# Editing an antibody against a phosphopantetheine-binding protein

The target was a phosphopantetheine-binding protein from Kineosporiaceae.

Target sequence: MTATTFALPDLMNLLARVGLPAAERTDDPSLTLTDIGLDSLAFLQLQTLLQQQHGVSIDESEEAADYPLGRLVELVNSSAEQEVSQP

Starting antibody Fv, numbered sequentially along each chain: VH: QVQLVQSGAEVKKPGSSVKVSCKASGGSFSKLAFSWVRQAPGQGLEWMGGILLIVNNANYAQKFQGRVTITADESTSTAYMELSSLRSEDTAVYYCARIYFELDLSSGGFTVALDIWGQGTTVTVSS VL: QSALTQPASVSASPGQSITISCTGTSSDIGRYNSVSWYQQHPGKAPKLLIFDVSKRPSGVSHRFSGSKSGNTASLTISGLQAEDEADYYCSSRGWGGIFVFGTGTKVTVL

This is the structural model for those sequences.
């Protein structure tokens, strides 16, 4: 089975479901969730979507909202790789 | 049921700070979320900011960024709002309110509202 | 960050119905189904009347109903009573801030 790599556009699609305006969509992985305007309620929604769709649990602390978006993409990919390698 | 009781009225001089408290009773404090809303005389409601304890994070309206600090103390079941560099236009009634929120895992729906309000704290800023 | 737009005042006679509009943007009312309405009597704290556009908390009369279409939400008060004379505020989520409030509507019962 080939695992589909999660990419920054996939994160932008999840953020759109959480309320991200089209104008705030970005290709810059160095920006943070805070930079694009994510508040604490939207962050809780994002955590729920990531858990439901990718089995990923990101840190509930405000530090995760200040990670570069590219790091968040890497966290999702790392969780997917670990889940696949654990039969 | 959950009740929110705020600290008493304050009279302050321009340039000083005020810290208003909001004590919660009748519920689990660690799962609480609070907003602070102010109302100047004869004016409407204005959201200032809030804190969600489950993520231990505060968010502020841009108008108040840099002047407002919102914190909570679990040991006393009390939330706080501190407003610095006071001006006469900061004269208002300051309310705390519980943010009720619910994530619907099956539909992805998200309920949010201010369902329980404190009695308000009058802050008067005058020379 | 702009307040949601409400009419400044609405008046009607007892027993009539009134509707209060609340107009926002595609970044708040048009984006979220999180519209709430609050009633505030003079000198009192606001009280939640409606949440999630149209739901009533326990203890709120079914005379209060809510709806939205596009970027505009509405509160309807049917069977208007003297105690309904108060200020009414809508609110919604907005991107980049947790809440935005409406400008407020004074309801007068004639």
């Amino acid at each position: 089975m080939t695992a589909t790599t999660f990419a920054l556009p996939d994160l932008m699609n999840l953020l759109a479901r959480v309320g991200l305006p089209a104008a705030e969509r970005t290709d810059d992985p160095s920006l943070t969730l805070t930079d694009i305007g994510l508040d604490s309620l939207a962050f809780l929604q994002l955590q729920t979507l990531l858990q439901q769709q990718h089995g990923v649990s990101i840190d509930e602390s405000e530090e995760a909202a200040d990670y570069p978006l590219g790091r968040l993409v890497e966290l999702v990919n790392s969780s997917a790789e670990q889940e696949v390698s654990q039969p | 049921q959950v009740q929110l009781v705020q600290s008493g009225a304050e009279v302050k001089k321009p340039g000083s700070s005020v810290k208003v408290s909001c004590k919660a009773s009748g519920g689990s404090f660690s799962k609480l979320a609070f907003s602070w809303v102010r109302q100047a005389p004869g004016q409407g409601l204005e959201w200032m900011g809030g804190i969600l304890l489950i993520v231990n994070n505060a968010n502020y309206a841009q108008k108040f960024q840099g002047r407002v600090t919102i914190t909570a103390d679990e040991s006393t079941s009390t939330a706080y709002m501190e407003l610095s560099s006071l001006r006469s236009e900061d004269t208002a009634v300051y309310y705390c309110a519980r943010i009720y929120f619910e994530l619907d895992l099956s539909s992805g729906g998200f309920t949010v509202a201010l369902d329980i309000w404190g009695q308000g704290t009058t802050v008067t800023v005058s020379s | 960050q702009s307040a949601l737009t409400q009419p400044a005042s609405v008046s009607a006679s007892p027993g009539q119905s009134i509707t209060i509009s609340c107009t926002g943007t595609s970044s708040d009312i048009g984006r979220y189904n999180s519209v709430s309405w609050y009633q505030q009597h003079p000198g009192k704290a606001p009280k939640l009347l409606i949440f999630d556009v149209s739901k009533r908390p326990s203890g709120v009369s079914h005379r209060f109903s809510g709806s939205k279409s596009g970027n505009t939400a509405s509160l309807t008060i049917s069977g208007l009573q003297a105690e309904d004379e108060a200020d009414y505020y809508c609110s919604s989520r907005g991107w980049g801030g947790i809440f935005v409030f409406g400008t407020g509507t004074k309801v007068t019962v004639l």

All structures and binding outcomes here were predicted by computer, not measured.

## Heavy F110T + light G96N

Predicted affinity decreased sharply. Heavy F110, in CDR-H3, had rested against target L41 and Q45, while light G96, in CDR-L3, had shared a backbone hydrogen bond with target G37. Threonine offers much less greasy surface, and asparagine restricts the backbone more than glycine. The candidate could not be placed reliably, leaving either edit a suspect.

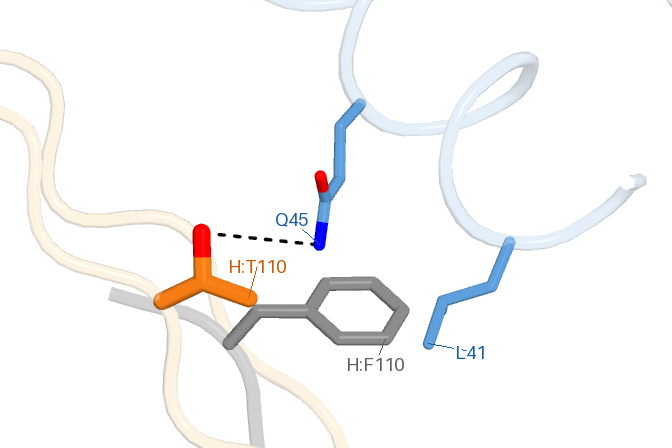
Heavy F110T beside target L41 and Q45, with the old side chain gray, the new one orange and target residues blue. Here and below, any dashes link polar atoms that lie close in one sampled model; some don't hold up in repeat predictions, and the text doesn't count them.

## Heavy N59Y + light R31K + light W95H

This candidate was predicted to bind far more weakly. Heavy N59 (CDR-H2) had hydrogen-bonded to target S40, and light R31 (CDR-L1) to the target G19 backbone. Light W95 (CDR-L3) had spread across target V18 to P21, G37, L38 and A42, a patch histidine may be too small to cover. No dependable pose remained to show which edit mattered.

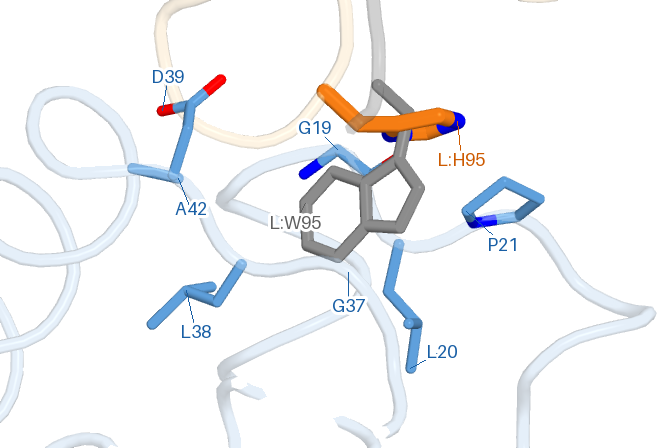
Light W95H, overlaid on the earlier pose, near target G19, L20, P21, G37 and L38.

## Heavy F101L + heavy V112I + light I98V

The modelled interface deteriorated badly. All three original residues, in CDR-H3 and CDR-L3, had touched target L41, and heavy F101 also reached target L44. The replacements stayed hydrophobic, yet the binding mode became uncertain, suggesting that shape matters around this helix.

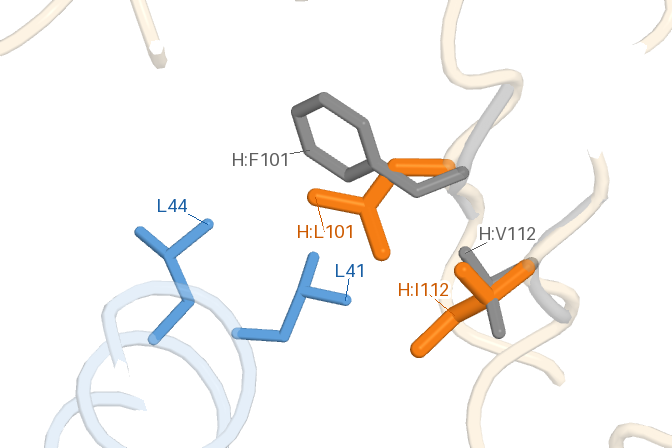
Heavy F101L and V112I, overlaid on the earlier pose, with target L41 and L44.

## Heavy N56Y

The result was a predicted loss. Heavy N56 had no consistent target contact, and the tyrosine version found no clear pose. A bulky ring might disturb CDR-H2, but the contacts offered no explanation.

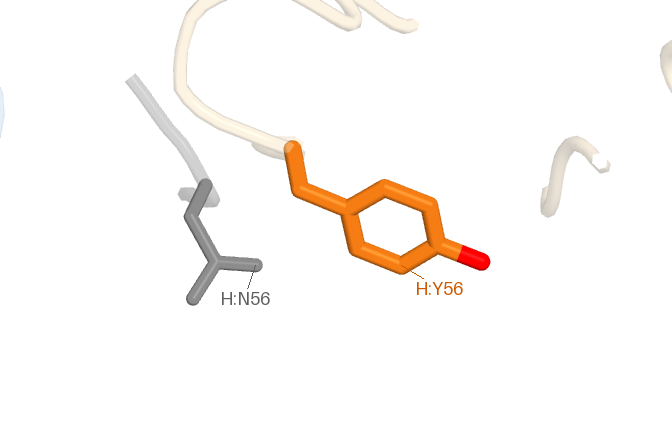
Heavy N56Y, with no target residue close enough to draw.

## Heavy L105I + heavy F110M

Predicted affinity increased, and this pair became the running best. Heavy M110 kept the phenylalanine's contacts with target L41 and Q45 and added L44. Heavy 105 exchanged packing against target T48 for a backbone hydrogen bond to target Q52.

Their neighbors joined in: heavy L103 met target L44, while the backbones of heavy S106 and G108 bonded to target Q52 and Q45, respectively. Flexible methionine may have helped CDR-H3 settle along the helix, though neither edit was tested alone.

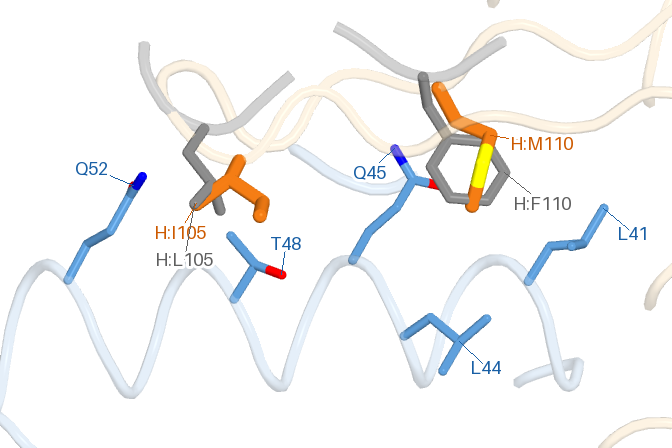
Heavy F110M and L105I with target L41, L44, Q45, T48 and Q52.

## Heavy S106G + light G96P

This pair was far inferior by the score. Heavy S106 had supplied a backbone bond to target Q52, and light G96 had by now only grazed target G37 and D39. Glycine loosens a loop and proline constrains one, so either could have distorted the fit, but the new pose was too uncertain to tell.

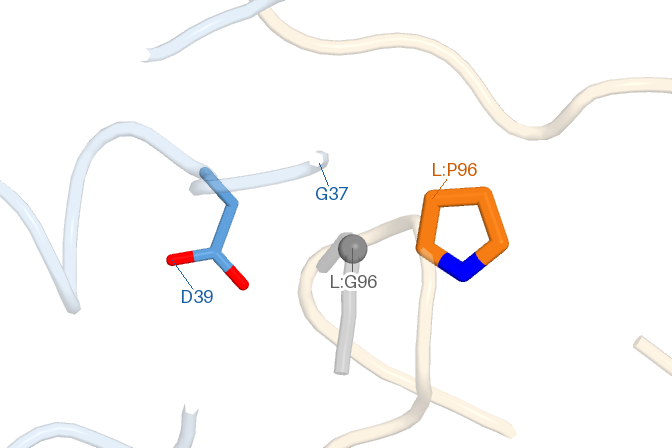
Light G96P beside target G37 and D39.

## Light R93Y + light W95F + light G97N

A large predicted loss followed. These CDR-L3 positions had provided hydrogen bonds from light R93 to target Q45, light W95 to the target I36 backbone, and the light G97 backbone to target D39. Changing them together, including shrinking the broad tryptophan ring, left no credible pose and no single culprit.

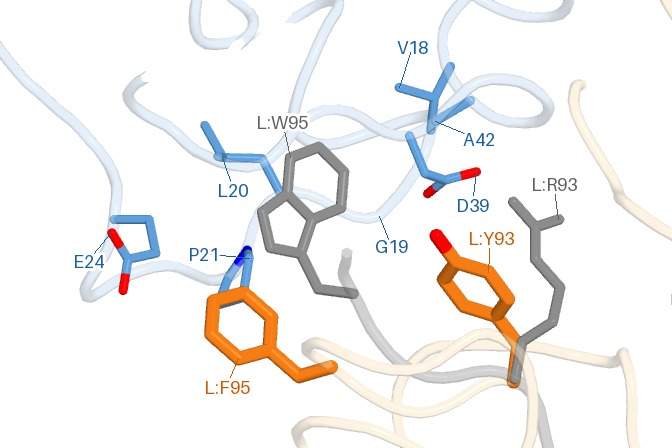
Light W95F and R93Y, overlaid on the earlier pose, near target V18 to P21, D39 and A42.

## Heavy L52A + heavy I105V + light Y32I

Predicted affinity fell steeply. Heavy L52, in CDR-H2, had leaned on target S40 and L41, whereas alanine scarcely reached L41. Heavy V105 kept the backbone bond to target Q52, and light I32, in CDR-L1, still met target G19.

Light S27 gained contact with target P21, but heavy V112 lost target L41, light R31 lost its packing against target G19, and light R93 lost its bond to target Q45. Thinner coverage of target L41 is a plausible cause, though not an isolated one.

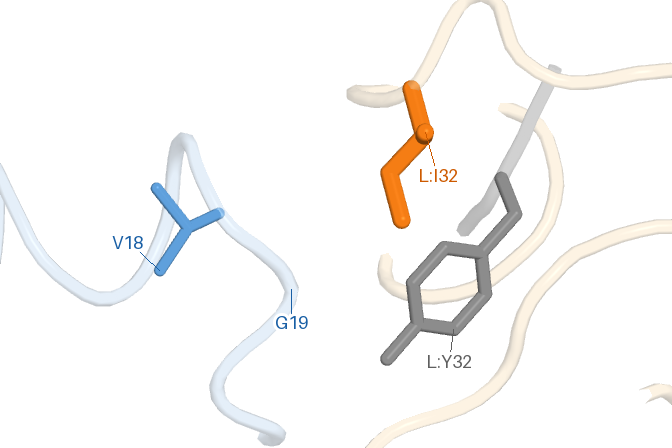
Light Y32I next to target V18 and G19.

## Heavy N57H + light G96N

The modelled interface deteriorated severely, with no reliable placement. Heavy N57, in CDR-H2, had hydrogen-bonded to target S40, a geometry histidine may not reproduce. Light G96N had also appeared in an earlier large loss, so it could equally have been responsible.

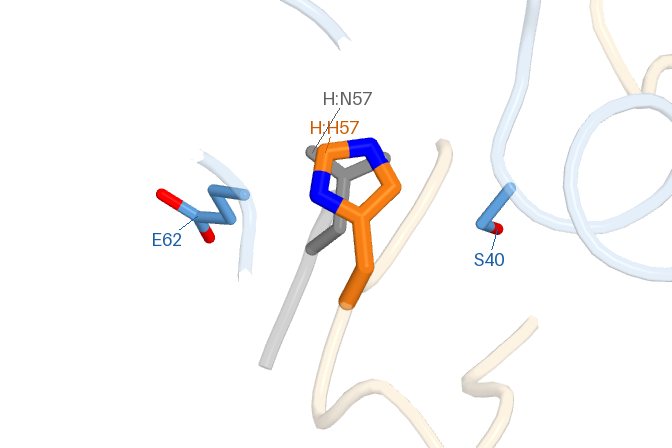
Heavy N57H with target S40 and E62.

## Light W95F

On its own, this edit was predicted to weaken binding greatly. The tryptophan had covered target V18 to P21 and I36 to L38, and hydrogen-bonded to the I36 backbone. Phenylalanine is smaller and lacks the ring NH, which probably explains why no convincing pose survived.

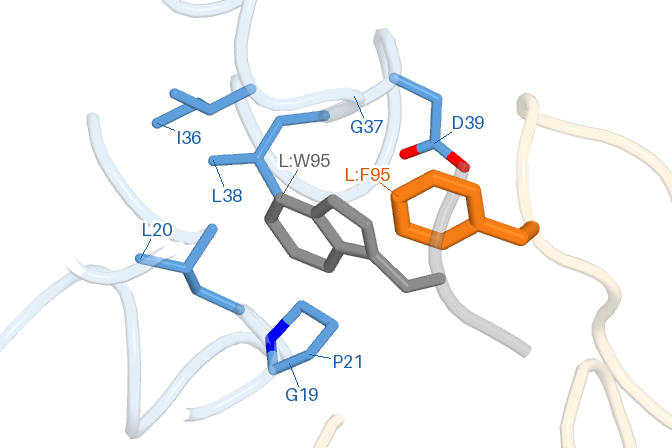
Light W95F among target G19 to P21 and I36 to D39.

## Light G97D

This candidate was predicted to bind more tightly and became the running best. The glycine's backbone bond to target D39 disappeared, the aspartate made no lasting target contact, and heavy S106 lost its bond to target Q52. The contacts did not account for the gain.

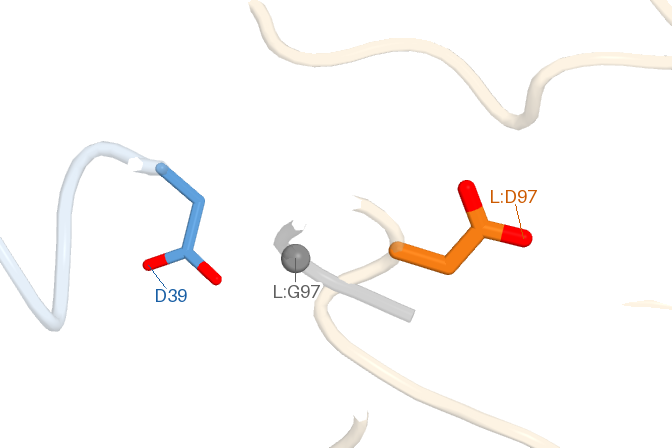
Light G97D near target D39.

## Heavy L103H + light I98E

Predicted affinity dropped heavily, and the pose became unclear. Heavy L103 had lain against target L44 and Q45, and light I98 against target D39 and L41. Both edits put polar groups beside leucines, and the glutamate may also have been repelled by target D39.

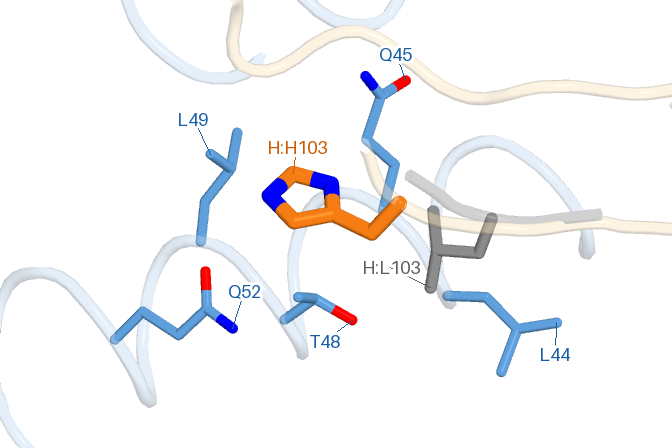
Heavy L103H with target L44, Q45, T48, L49 and Q52.

## Light R31W

Predicted affinity was essentially unchanged, so the edit was not kept. Arginine had hydrogen-bonded to the backbones of target G19 and L20. Tryptophan instead lay against target R17, V18 and G19, while light Y32 lost touch with G19. The new packing apparently offset what was given up.

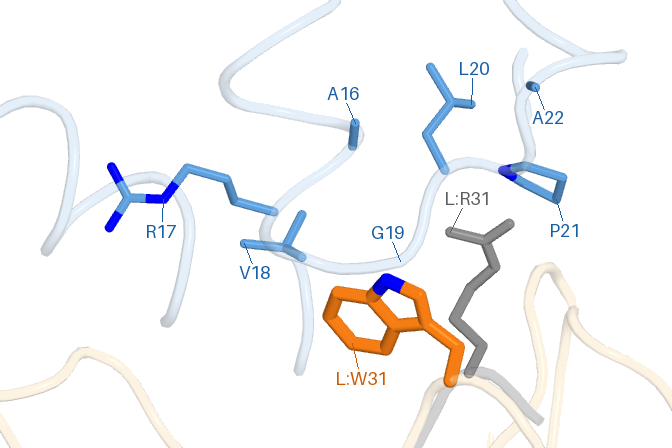
Light R31W alongside target A16 to A22.

## Light G96K

The candidate was about level with the running best by the score, and was set aside. Glycine had brushed target G37 and D39, lysine brushed only G37, and light W95 stopped packing against target I36. Glycine thus appeared dispensable here, so its removal alone seems unlikely to explain the earlier losses.

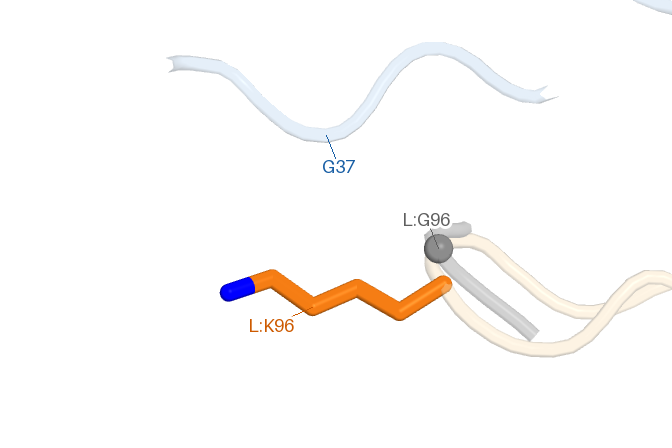
Light G96K beside target G37.

## Heavy I54G + heavy N59R + light G96A

These edits brought a large predicted loss and no trustworthy pose. Heavy I54 had touched target L44, and heavy N59 had rested on target D39 while bonding to the side chain and backbone of target S40. Since light 96 had tolerated lysine, the two CDR-H2 edits were the likelier causes: glycine removes packing, and arginine may be too long to replace asparagine.

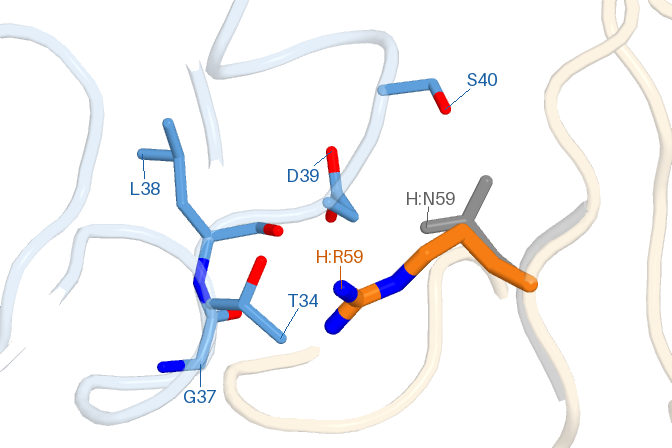
Heavy N59R, overlaid on the earlier pose, near target T34 and G37 to S40.

## Heavy I105Q + heavy A113Y + light R31W

The modelled interface improved, making this the running best. Heavy Q105 kept the backbone bond to target Q52, and heavy S106 regained its own. Heavy 113, in CDR-H3, had no persistent target contact before or after. Light W31 traded arginine's hydrogen bonds for packing against target A16, R17 and G19, while light Y32 lost target G19 and light W95 lost packing against target I36.

Light R31W alone had been neutral, so the gain presumably involved one or both heavy edits, perhaps through the shape of CDR-H3.

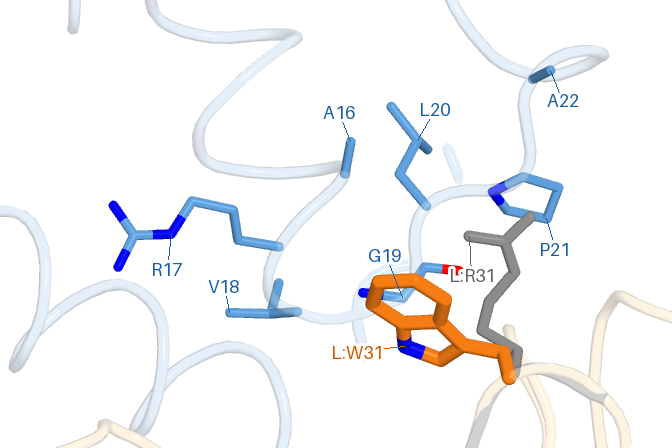
Light R31W with target A16 to A22.

## Light D97N

The predicted affinity held roughly steady, and the edit was not adopted. Both aspartate and asparagine only skimmed target D39, and heavy N57 lost its bond to target S40. Negative charge at light 97 therefore seemed unnecessary.

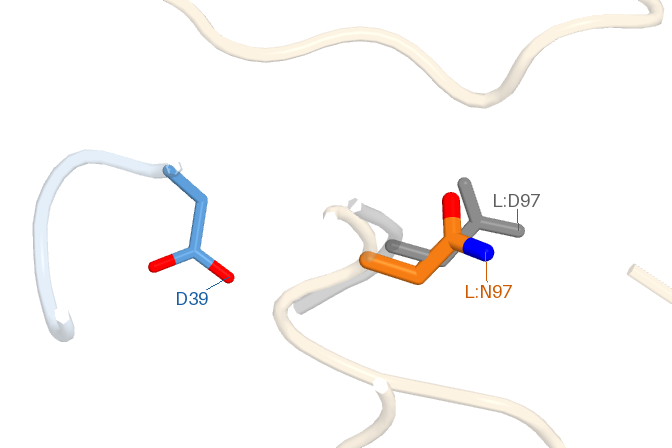
Light D97N near target D39.

## The final design

The best design carried heavy L105Q + heavy F110M + heavy A113Y + light R31W + light G97D. It was predicted to bind far more tightly than the start, with moderate confidence in the modelled interface.

Final sequence: VH: QVQLVQSGAEVKKPGSSVKVSCKASGGSFSKLAFSWVRQAPGQGLEWMGGILLIVNNANYAQKFQGRVTITADESTSTAYMELSSLRSEDTAVYYCARIYFELDQSSGGMTVYLDIWGQGTTVTVSS VL: QSALTQPASVSASPGQSITISCTGTSSDIGWYNSVSWYQQHPGKAPKLLIFDVSKRPSGVSHRFSGSKSGNTASLTISGLQAEDEADYYCSSRGWGDIFVFGTGTKVTVL

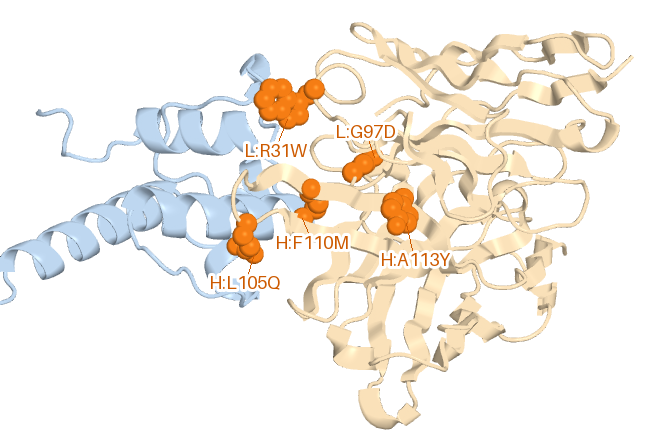
The final complex, with the target pale blue, the binder pale orange and side chains that differ from the start as orange spheres.

## What this target wants

The predictions favor hydrophobic side chains around target L41 and L44, supplied by heavy L52, V55, F101, L103, M110 and V112 and light I98. The polar residues nearby suit hydrogen-bonding partners: heavy N57 and N59 for target S40, light R93 and the heavy G108 backbone for target Q45, and the heavy 105 and 106 backbones for target Q52.

The clearest preference is for tryptophan at light 95, spanning the target's G19 and G37 loops and bonding to its I36 backbone. There is more freedom at light 31 (arginine or tryptophan), light 96 (glycine or lysine) and light 97 (aspartate or asparagine).

The predictions argue against a smaller ring at light 95 and tyrosine at heavy 56. More tentatively, since those edits came in groups, they discourage shrinking or adding polarity to the residues around target L41 and L44, or replacing the asparagines that hold target S40.